# Side-chain swaps in a nanobody designed against 3-dehydroquinate dehydratase

The surface that the binder covered on 3-dehydroquinate dehydratase from *Saccharolobus solfataricus* consisted mostly of loops, with contributions from helices and strands, and mixed charged residues with hydrophobic ones. The binder was a nanobody of 124 residues, which met this surface with its three complementarity-determining regions (CDRs) and part of its framework. All structures and binding effects were computed, so experiments might show otherwise.

Target sequence: MRPLIVASLPIKKIEDLKLIENFLDADLIELRLDYLREREVSLISDYYEFLDKYKKKLIVTLRDKGEGGINQLADELKIKILNELYERQYLYDIEVSFLQKYDIPYDNRIVSVHYFNYLPTLEKIKEIVSKFSEKAFSVKIAVPSLKGYKEVLLPLLEYENVTVIPMSNNSLERIAVGLLGSKLVYSYAIEPLAQGQLYYKKVIQIFNYINDITTSSLVT

Starting nanobody: EVQLVESGGGVVQPGGSLRLSCAASGFLSSFGAMYWYRQAAGIERELIASINSEGHTVYVDSVKGRFTISRDNSENTMYLQMNSLRAEDTGLYYCTARRFASEYSWRGEFEEYWGQGTLVTVSS

Modelled complex:
Amino acid sequence: MRPLIVASLPIKKIEDLKLIENFLDADLIELRLDYLREREVSLISDYYEFLDKYKKKLIVTLRDKGEGGINQLADELKIKILNELYERQYLYDIEVSFLQKYDIPYDNRIVSVHYFNYLPTLEKIKEIVSKFSEKAFSVKIAVPSLKGYKEVLLPLLEYENVTVIPMSNNSLERIAVGLLGSKLVYSYAIEPLAQGQLYYKKVIQIFNYINDITTSSLVT
Amino acid sequence: EVQLVESGGGVVQPGGSLRLSCAASGFLSSFGAMYWYRQAAGIERELIASINSEGHTVYVDSVKGRFTISRDNSENTMYLQMNSLRAEDTGLYYCTARRFASEYSWRGEFEEYWGQGTLVTVSS
């Protein structure tokens, strides 16, 4: 099974949205809007005509700073933008922690949780996945590659729409979980946004090569 | 502390060429990506080109086919070759670089460095 390959694009100035056209060969392009300063994030409304042309390829992410984001957005502004994105039928990423505080739609969206300094129990993560997996496009779990992380992540791949992310200096672990059934594999468009991310074209090439082997399969 | 110093700006006629250099005072090989931005009068800085540590490049449409970004890690220098220059290419050109703030930047934190800029004027 081939995962969807996401090219993560840091949006440092609102005009960087125009760079989307360079990455249309990815399955999805993640727009990391948390790289913008707060005053520039509201300018996204001036770009919806442009963005609508590429809507089916986009993930819009306003990553909270506590979950690995760069600039913190006021909750009220994030709520406003997420509601606009929902009404306009954009795919977005929303953290479990944000959903615990606010009633924001997540149907057919990405629901994410990130751990940085410790591993959650498998029981805790299965509870999160069970809560959201029926309605979400994907439930995305990122954990540090500390000893024992496989016992937390790999059982989750029994769900068809789970995305697992081992945050590791060994980039091949991200490929491995993609082969094992992770719905999405995150990669970088211009520069790594986290240690261990591979260039998106390289990830595409790897999975295409593997697919060619399996579909051109040896005659038994 | 890393310092980035741009050079090679100047006055050129339309259709001319310039080569900008960005010299780093430290560990160019420690940067994952390097960029050229430009700032025209009264406009915010805009990205024009980038190059990552593997040599992969990205250009905005307005410069594709005319500009070439490159890096030479052995000389700690990034370059921007600008050909077929137009009046709208006039502006202050900045190089920038960034790297992870720590070896294990699980949160994706970066250190970002900017040069002072070099002026390019395209006038007939």
């Amino acid at each position: 099974m081939r995962p969807l390959i996401v090219a993560s694009l840091p949006i440092k100035k609102i005009e960087d949205l125009k760079l989307i056209e360079n990455f249309l060969d990815a399955d999805l392009i993640e727009l990391r809007l948390d790289y913008l300063r707060e005053r520039e994030v509201s300018l996204i409304s001036d770009y919806y005509e442009f963005l609508d042309k590429y809507k089916k390829k986009l993930i819009v992410t306003l990553r909270d700073k506590g979950e690995g984001g760069i600039n913190q957005l006021a909750d009220e502004l994030k709520i406003k933008i997420l509601n606009e994105l929902y009404e306009r039928q954009y795919l977005y990423d929303i953290e479990v922690s944000f959903l615990q505080k606010y009633d924001i739609p997540y149907d057919n969206r990405i629901v994410s949780v990130h751990y940085f300094n410790y591993l959650p129990t498998l029981e805790k993560i299965k509870e999160i996945v069970s809560k959201f997996s029926e309605k979400a496009f994907s439930v995305k779990i990122a954990v540090p590659s500390l000893k024992g992380y496989k016992e937390v992540l790999l059982p989750l791949l029994e769900y068809e729409n789970v995305t697992v992310i081992p945050m590791s200096n060994n980039s091949l672990e991200r490929i491995a979980v993609g082969l094992l059934g992770s719905k999405l594999v995150y990669s970088y468009a211009i520069e790594p946004l986290a240690q261990g991310q591979l260039y998106y074209k390289k990830v595409i090439q790897i999975f295409n090569y593997i697919n060619d082997i399996t579909t051109s399969s040896l005659v038994t | 502390e890393v310092q980035l110093v741009e050079s090679g700006g100047g006055v050129v006629q339309p259709g001319g060429s310039l080569r900008l250099s960005c010299a780093a005072s430290g560990f160019l090989s420690s940067f994952g990506a390097m960029y050229w931005y430009r700032q025209a009068a009264g406009i915010e800085r805009e990205l024009i080109a980038s190059i990552n540590s593997e040599g992969h490049t990205v250009y905005v449409d307005s410069v594709k086919g005319r500009f070439t970004i490159s890096r030479d890690n052995s000389e700690n220098t990034m370059y921007l070759q600008m050909n077929s220059l137009r009046a709208e290419d006039t502006g202050l050109y900045y190089c920038t670089a960034r790297r992870f703030a720590s070896e294990y930047s699980w949160r994706g934190e970066f250190e970002e460095y900017w040069g002072q800029g070099t002026l390019v004027t395209v006038s007939s």

Residues were numbered sequentially along each chain, without an antibody numbering scheme. Each candidate was made from the best design so far, the incumbent, and compared with it.

## 1. N52M/R98Y/R107I

The first candidate altered three polar contacts. In CDR2, N52 had hydrogen-bonded to target Y188. In CDR3, R98 had formed a salt bridge with target E191 beside K12, while R107 had rested on target F116 and hydrogen-bonded to the backbone of K65 and G66.

The predicted change in binding was a decrease, and the starting design remained the incumbent. The candidate could not be placed reliably on the target, so no contacts explained the loss and no single swap could be blamed.

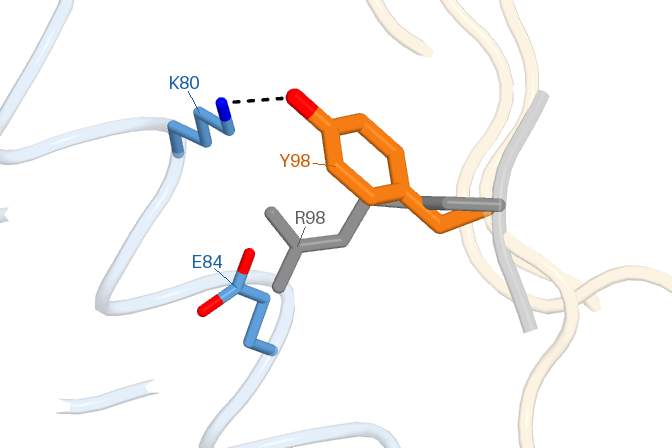
The R98Y site is shown with the old binder laid onto the new pose, the old side chain in gray, the new one in orange, and target K80 and E84 in blue. Dashes in these pictures mark polar contacts in a single prediction; some don't hold up in repeat predictions, and the text doesn't count them.

## 2. N52D/Y104D/W106Y

Binder N52 had bonded to target Y188, while Y104 in CDR3 had only grazed target N169 and Q195. Nearby, binder W106 had lain against target F116, M167 and Q195.

With these swaps, the binder was predicted to grip the target far better, and all three were carried forward. D52 kept the hydrogen bond and also packed against target Y188, D104 made no lasting contact, and Y106 sat against target F116 and P144. A closer fit at position 52 or the removal of a little-used aromatic ring may have helped, but this comparison could not separate the swaps.

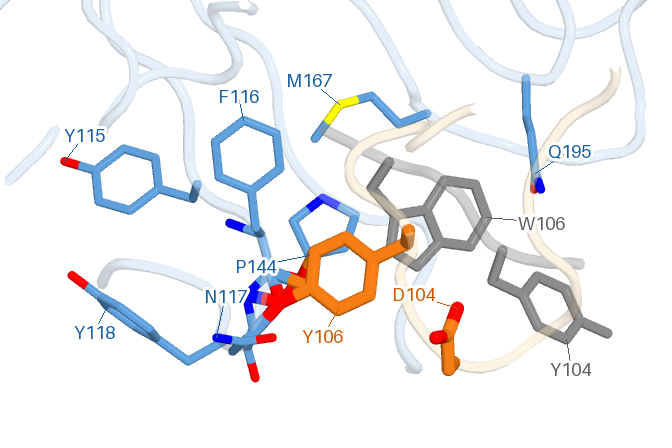
W106Y and Y104D are shown with target residues including F116, P144, M167 and Q195.

## 3. Y106D/R107S/F110Y

These swaps all lay in CDR3. Y106 had touched target F116 and P144, R107 had linked target F116 with the K65 and G66 backbone, and F110 had leaned on target L193.

Once the binder was so modified, its computed affinity fell steeply, and the incumbent stood. D106 scarcely reached the target. S107 lay against target M167, A194 and Q195 without the old hydrogen bonds, while Y110 bonded to the backbone of target P192 and L193. Trading an aromatic ring for a small charged group beside a hydrophobic patch was a plausible cost, as was losing the arginine.

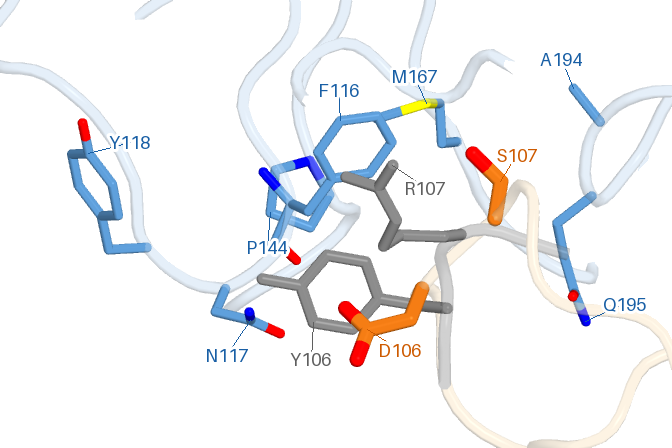
R107S and Y106D are shown with target residues including F116, M167, A194 and Q195.

## 4. R107S

This candidate changed only binder R107, the partner of target K65, G66 and F116.

The prediction classed the mutant as affinity-reducing, and it was set aside. Serine still touched target F116 but lost both backbone hydrogen bonds. It was probably too short to reach a loop that arginine, with hydrogen-bond donors at the end of a long side chain, could engage.

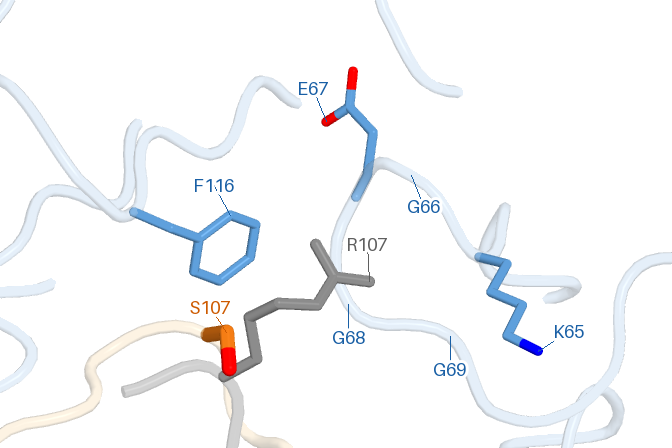
R107S is shown with target F116 and residues K65 to G69.

## 5. Y106I

Isoleucine replaced the CDR3 tyrosine that had rested on target F116 and P144.

Modelled binding decreased, so the tyrosine stayed. I106 touched target F116 and M167 but no longer P144. Hydrophobicity alone appeared insufficient here, perhaps because a flat ring covered this patch better than a branched side chain.

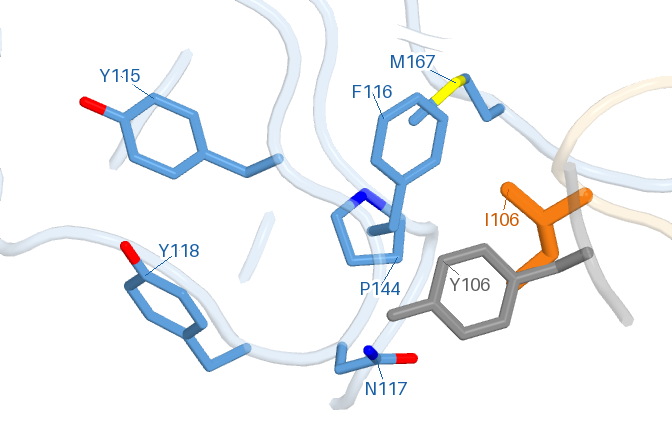
Y106I is shown with target residues including F116, P144 and M167.

## 6. R98Y

Binder R98 had packed against two oppositely charged target residues, K12 and E191, and formed a salt bridge with the latter.

With R98Y, the binder was expected to hold the target far less tightly, and the swap was dropped. Tyrosine touched target K12 but lost E191, and binder F100 lost contact with target P192. Any relief from repulsion by the lysine was apparently outweighed by the missing salt bridge and looser packing nearby.

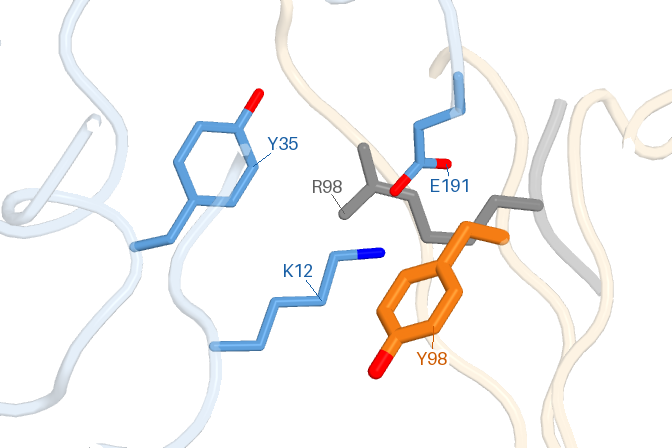
R98Y is shown with target K12, Y35 and E191.

## 7. R107F

Phenylalanine took the place of the CDR3 arginine that had touched target F116 and bonded to the K65 and G66 backbone.

The modified binder's predicted affinity fell, leaving the incumbent in place. F107 packed broadly against target E67, G68, H114, F116, M167 and A194, but its ring could not donate hydrogen bonds. Together with R107S, this suggested that the polar link to the target backbone mattered more than added bulk.

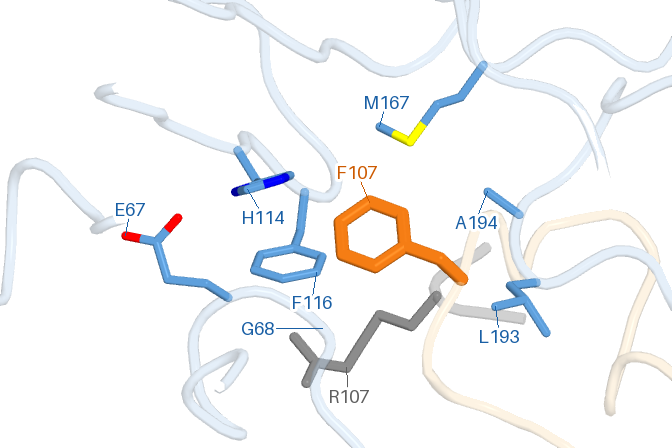
R107F is shown with target residues including E67, G68, H114, F116 and M167.

## 8. Y106W

This swap restored the original tryptophan where binder Y106 had met target F116 and P144.

The mutant was computed to be roughly affinity-neutral, and Y106 was retained. W106 settled against target M167, S168 and Q195, so either aromatic residue seemed able to find suitable packing. By inference, the large gain in candidate 2 owed more to N52D, Y104D or both than to W106Y.

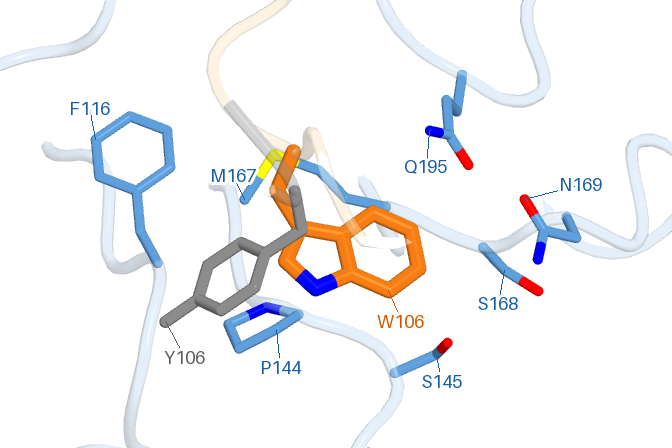
Y106W is shown with target residues including F116, P144, M167, S168 and Q195.

## 9. G32T

G32, in the binder's CDR1, had made no persistent contact with the target.

The predicted effect on binding was an increase, and this candidate became the incumbent. T32 packed against target P192, in the loop already engaged by binder R98 and F100. The small side chain probably filled unused space, and replacing glycine may also have made CDR1 less flexible.

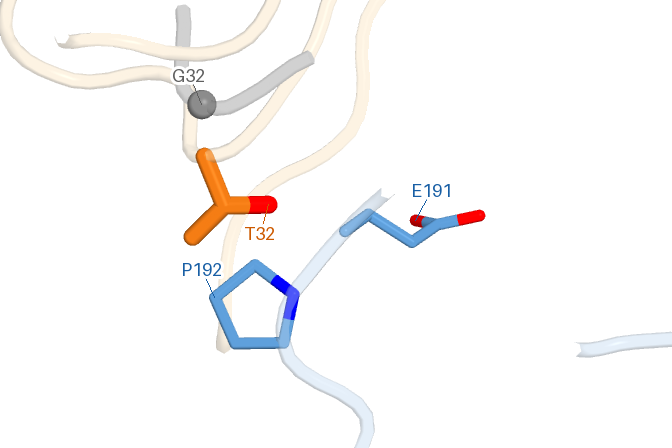
G32T is shown with target E191 and P192.

## 10. F100V

The ring of F100 in CDR3 had stretched across target P192, L193, A194 and Q195.

With valine there, the modelled grip was far weaker, and F100 was kept. V100 only brushed target P192 and L193, and the binder shifted on the target. The phenylalanine appeared to be an anchor, spanning a length of loop that valine was too small to cover.

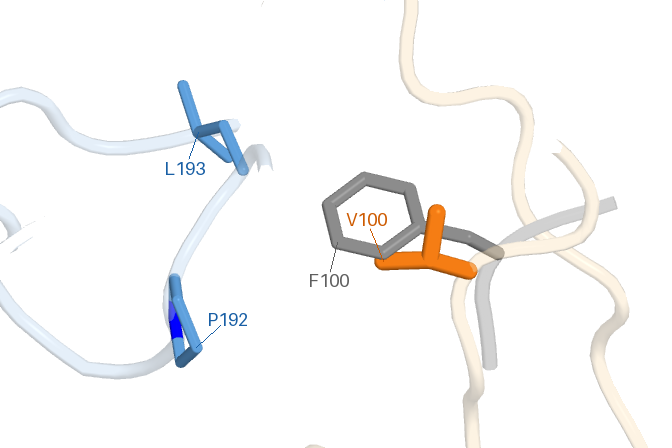
F100V is shown with target P192 and L193, the old binder being laid onto the new pose.

## 11. R98Y

This swap recurred in a binder that now carried T32. R98 had still formed its salt bridge with target E191, close to K12.

Computed affinity fell with the modification, and the arginine remained. This time Y98 hydrogen-bonded to target K12 and touched both K12 and E191. Those contacts may have made the loss milder than in candidate 6, but they seemingly could not replace the charge pair.

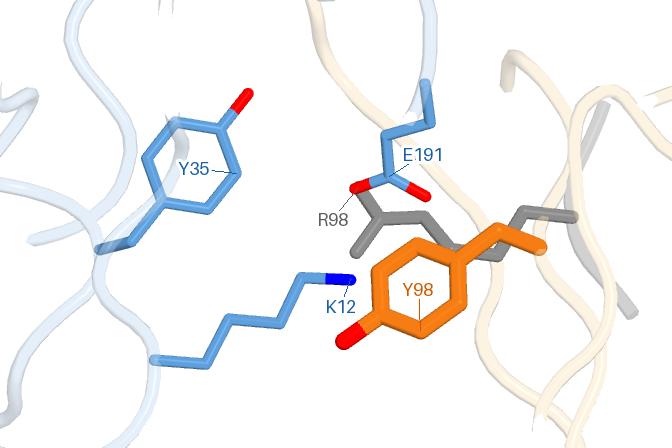
R98Y is shown beside target K12, Y35 and E191.

## 12. D52T/H56Y/R107S

In CDR2, D52 had bonded to and packed against target Y188, and H56 had touched target Y199. Binder R107 had engaged target K65, G66 and F116.

The triple mutant was predicted to be strongly affinity-reducing and was discarded. T52 kept the bond to target Y188, while Y56 touched target Y188 and Y199 and bonded to K202. However, the binder shifted, its E54 lost a salt bridge to target K202, and S107 lacked the backbone bonds. R107S had been unfavorable alone and probably explained part of the loss, while the CDR2 swaps could not be judged separately.

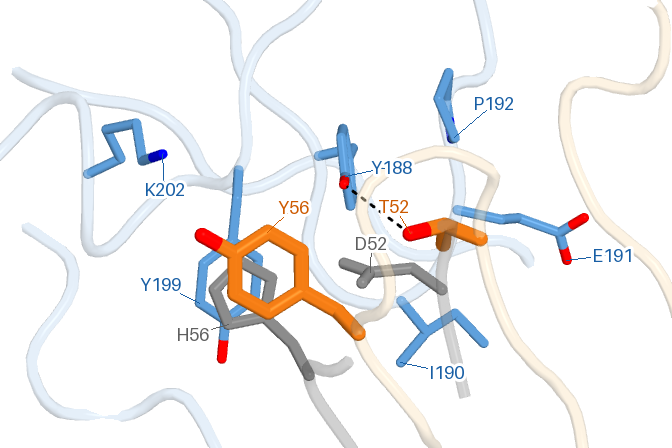
D52T and H56Y are shown with target residues including Y188, E191, Y199 and K202.

## 13. E54Y

E54 in CDR2 had formed a salt bridge with K202, on a helix of the target.

The computed result was a decrease in binding, and the incumbent was unchanged. Y54 made only glancing contact with target Y188. The neutral ring apparently offered too little packing to repay the lost attraction to the lysine.

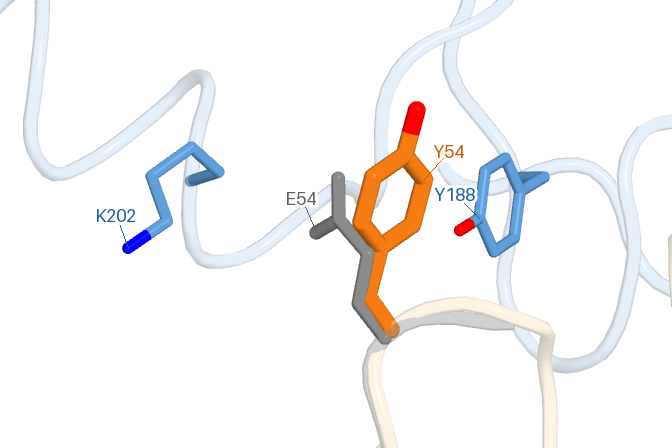
E54Y is shown with target Y188 and K202.

## 14. S105A

S105 in CDR3 had been in marginal contact with target Q195.

With S105A, the binder was predicted to grip about as well as before, and the serine was kept. A105 hydrogen-bonded to target Q195 through its backbone, and binder E103 gained bonds to target N169, while binder F100 and Y106 lost some packing. These changes may have cancelled out, and the hydroxyl seemed dispensable.

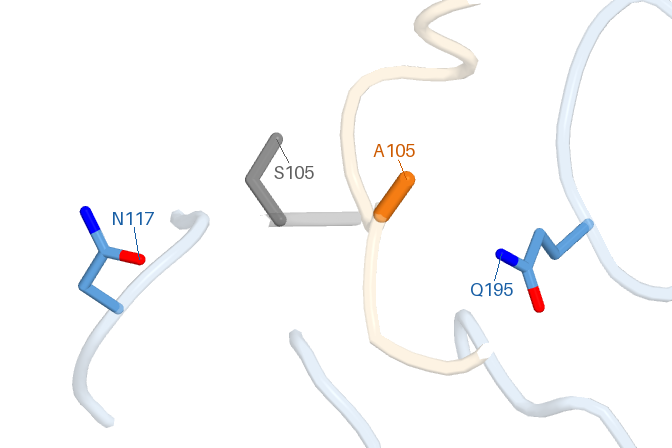
S105A is shown with target N117 and Q195.

## 15. F110Y

In the incumbent, F110 of CDR3 had only skimmed target Y35, E191, P192 and L193.

Through this swap, predicted affinity rose, and Y110 was adopted. It packed against the target's Y35. No hydrogen bond to the target accounted for the gain, although the hydroxyl may have favored a better-seated ring. The same swap had been part of candidate 3, where its companions may have masked a benefit.

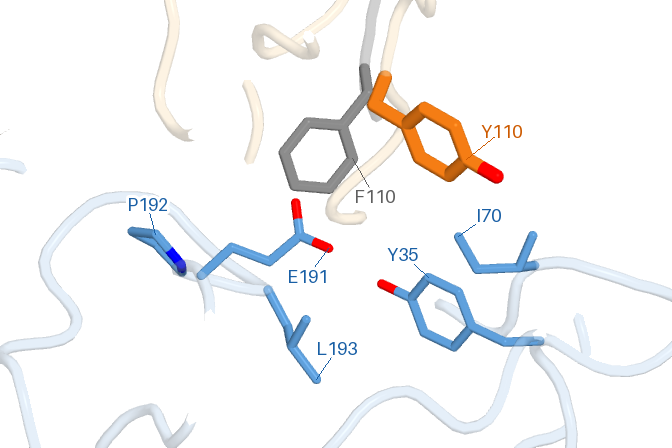
F110Y is shown with target Y35, I70, E191, P192 and L193.

## The resulting design and the target's preferences

The best design was candidate 15, which carried G32T/N52D/Y104D/W106Y/F110Y. It was predicted to bind far better than the starting nanobody, and its interface was modelled with confidence.

Final nanobody: EVQLVESGGGVVQPGGSLRLSCAASGFLSSFTAMYWYRQAAGIERELIASIDSEGHTVYVDSVKGRFTISRDNSENTMYLQMNSLRAEDTGLYYCTARRFASEDSYRGEYEEYWGQGTLVTVSS

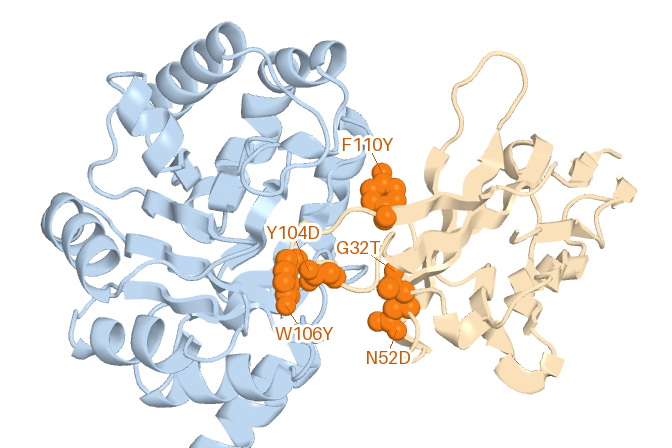
The whole final complex is shown with the target in pale blue, the binder in pale orange, and the side chains that differ from the start as orange spheres.

The predictions favored a binder built around the target loop from E191 to Q195. Binder R98 supplied a positive charge for target E191, and binder F100 laid a large ring along the loop. A small side chain, threonine, at binder position 32 added packing on target P192, and tyrosine at 110 added packing on target Y35.

Around target F116, the predictions preferred an aromatic residue at binder position 106, either tyrosine or tryptophan, and arginine at 107 to reach the target backbone at G66. In CDR2 they favored the acidic E54 opposite target K202. Binder D52, against target Y188, and D104 were supported only jointly, while position 105 tolerated serine or alanine.

The swaps to avoid, on these predictions, were those that traded the charged side chains at binder positions 54, 98 or 107 for neutral ones, or removed the rings at 100 or 106. Broader packing alone did not make up for a lost salt bridge or backbone hydrogen bond.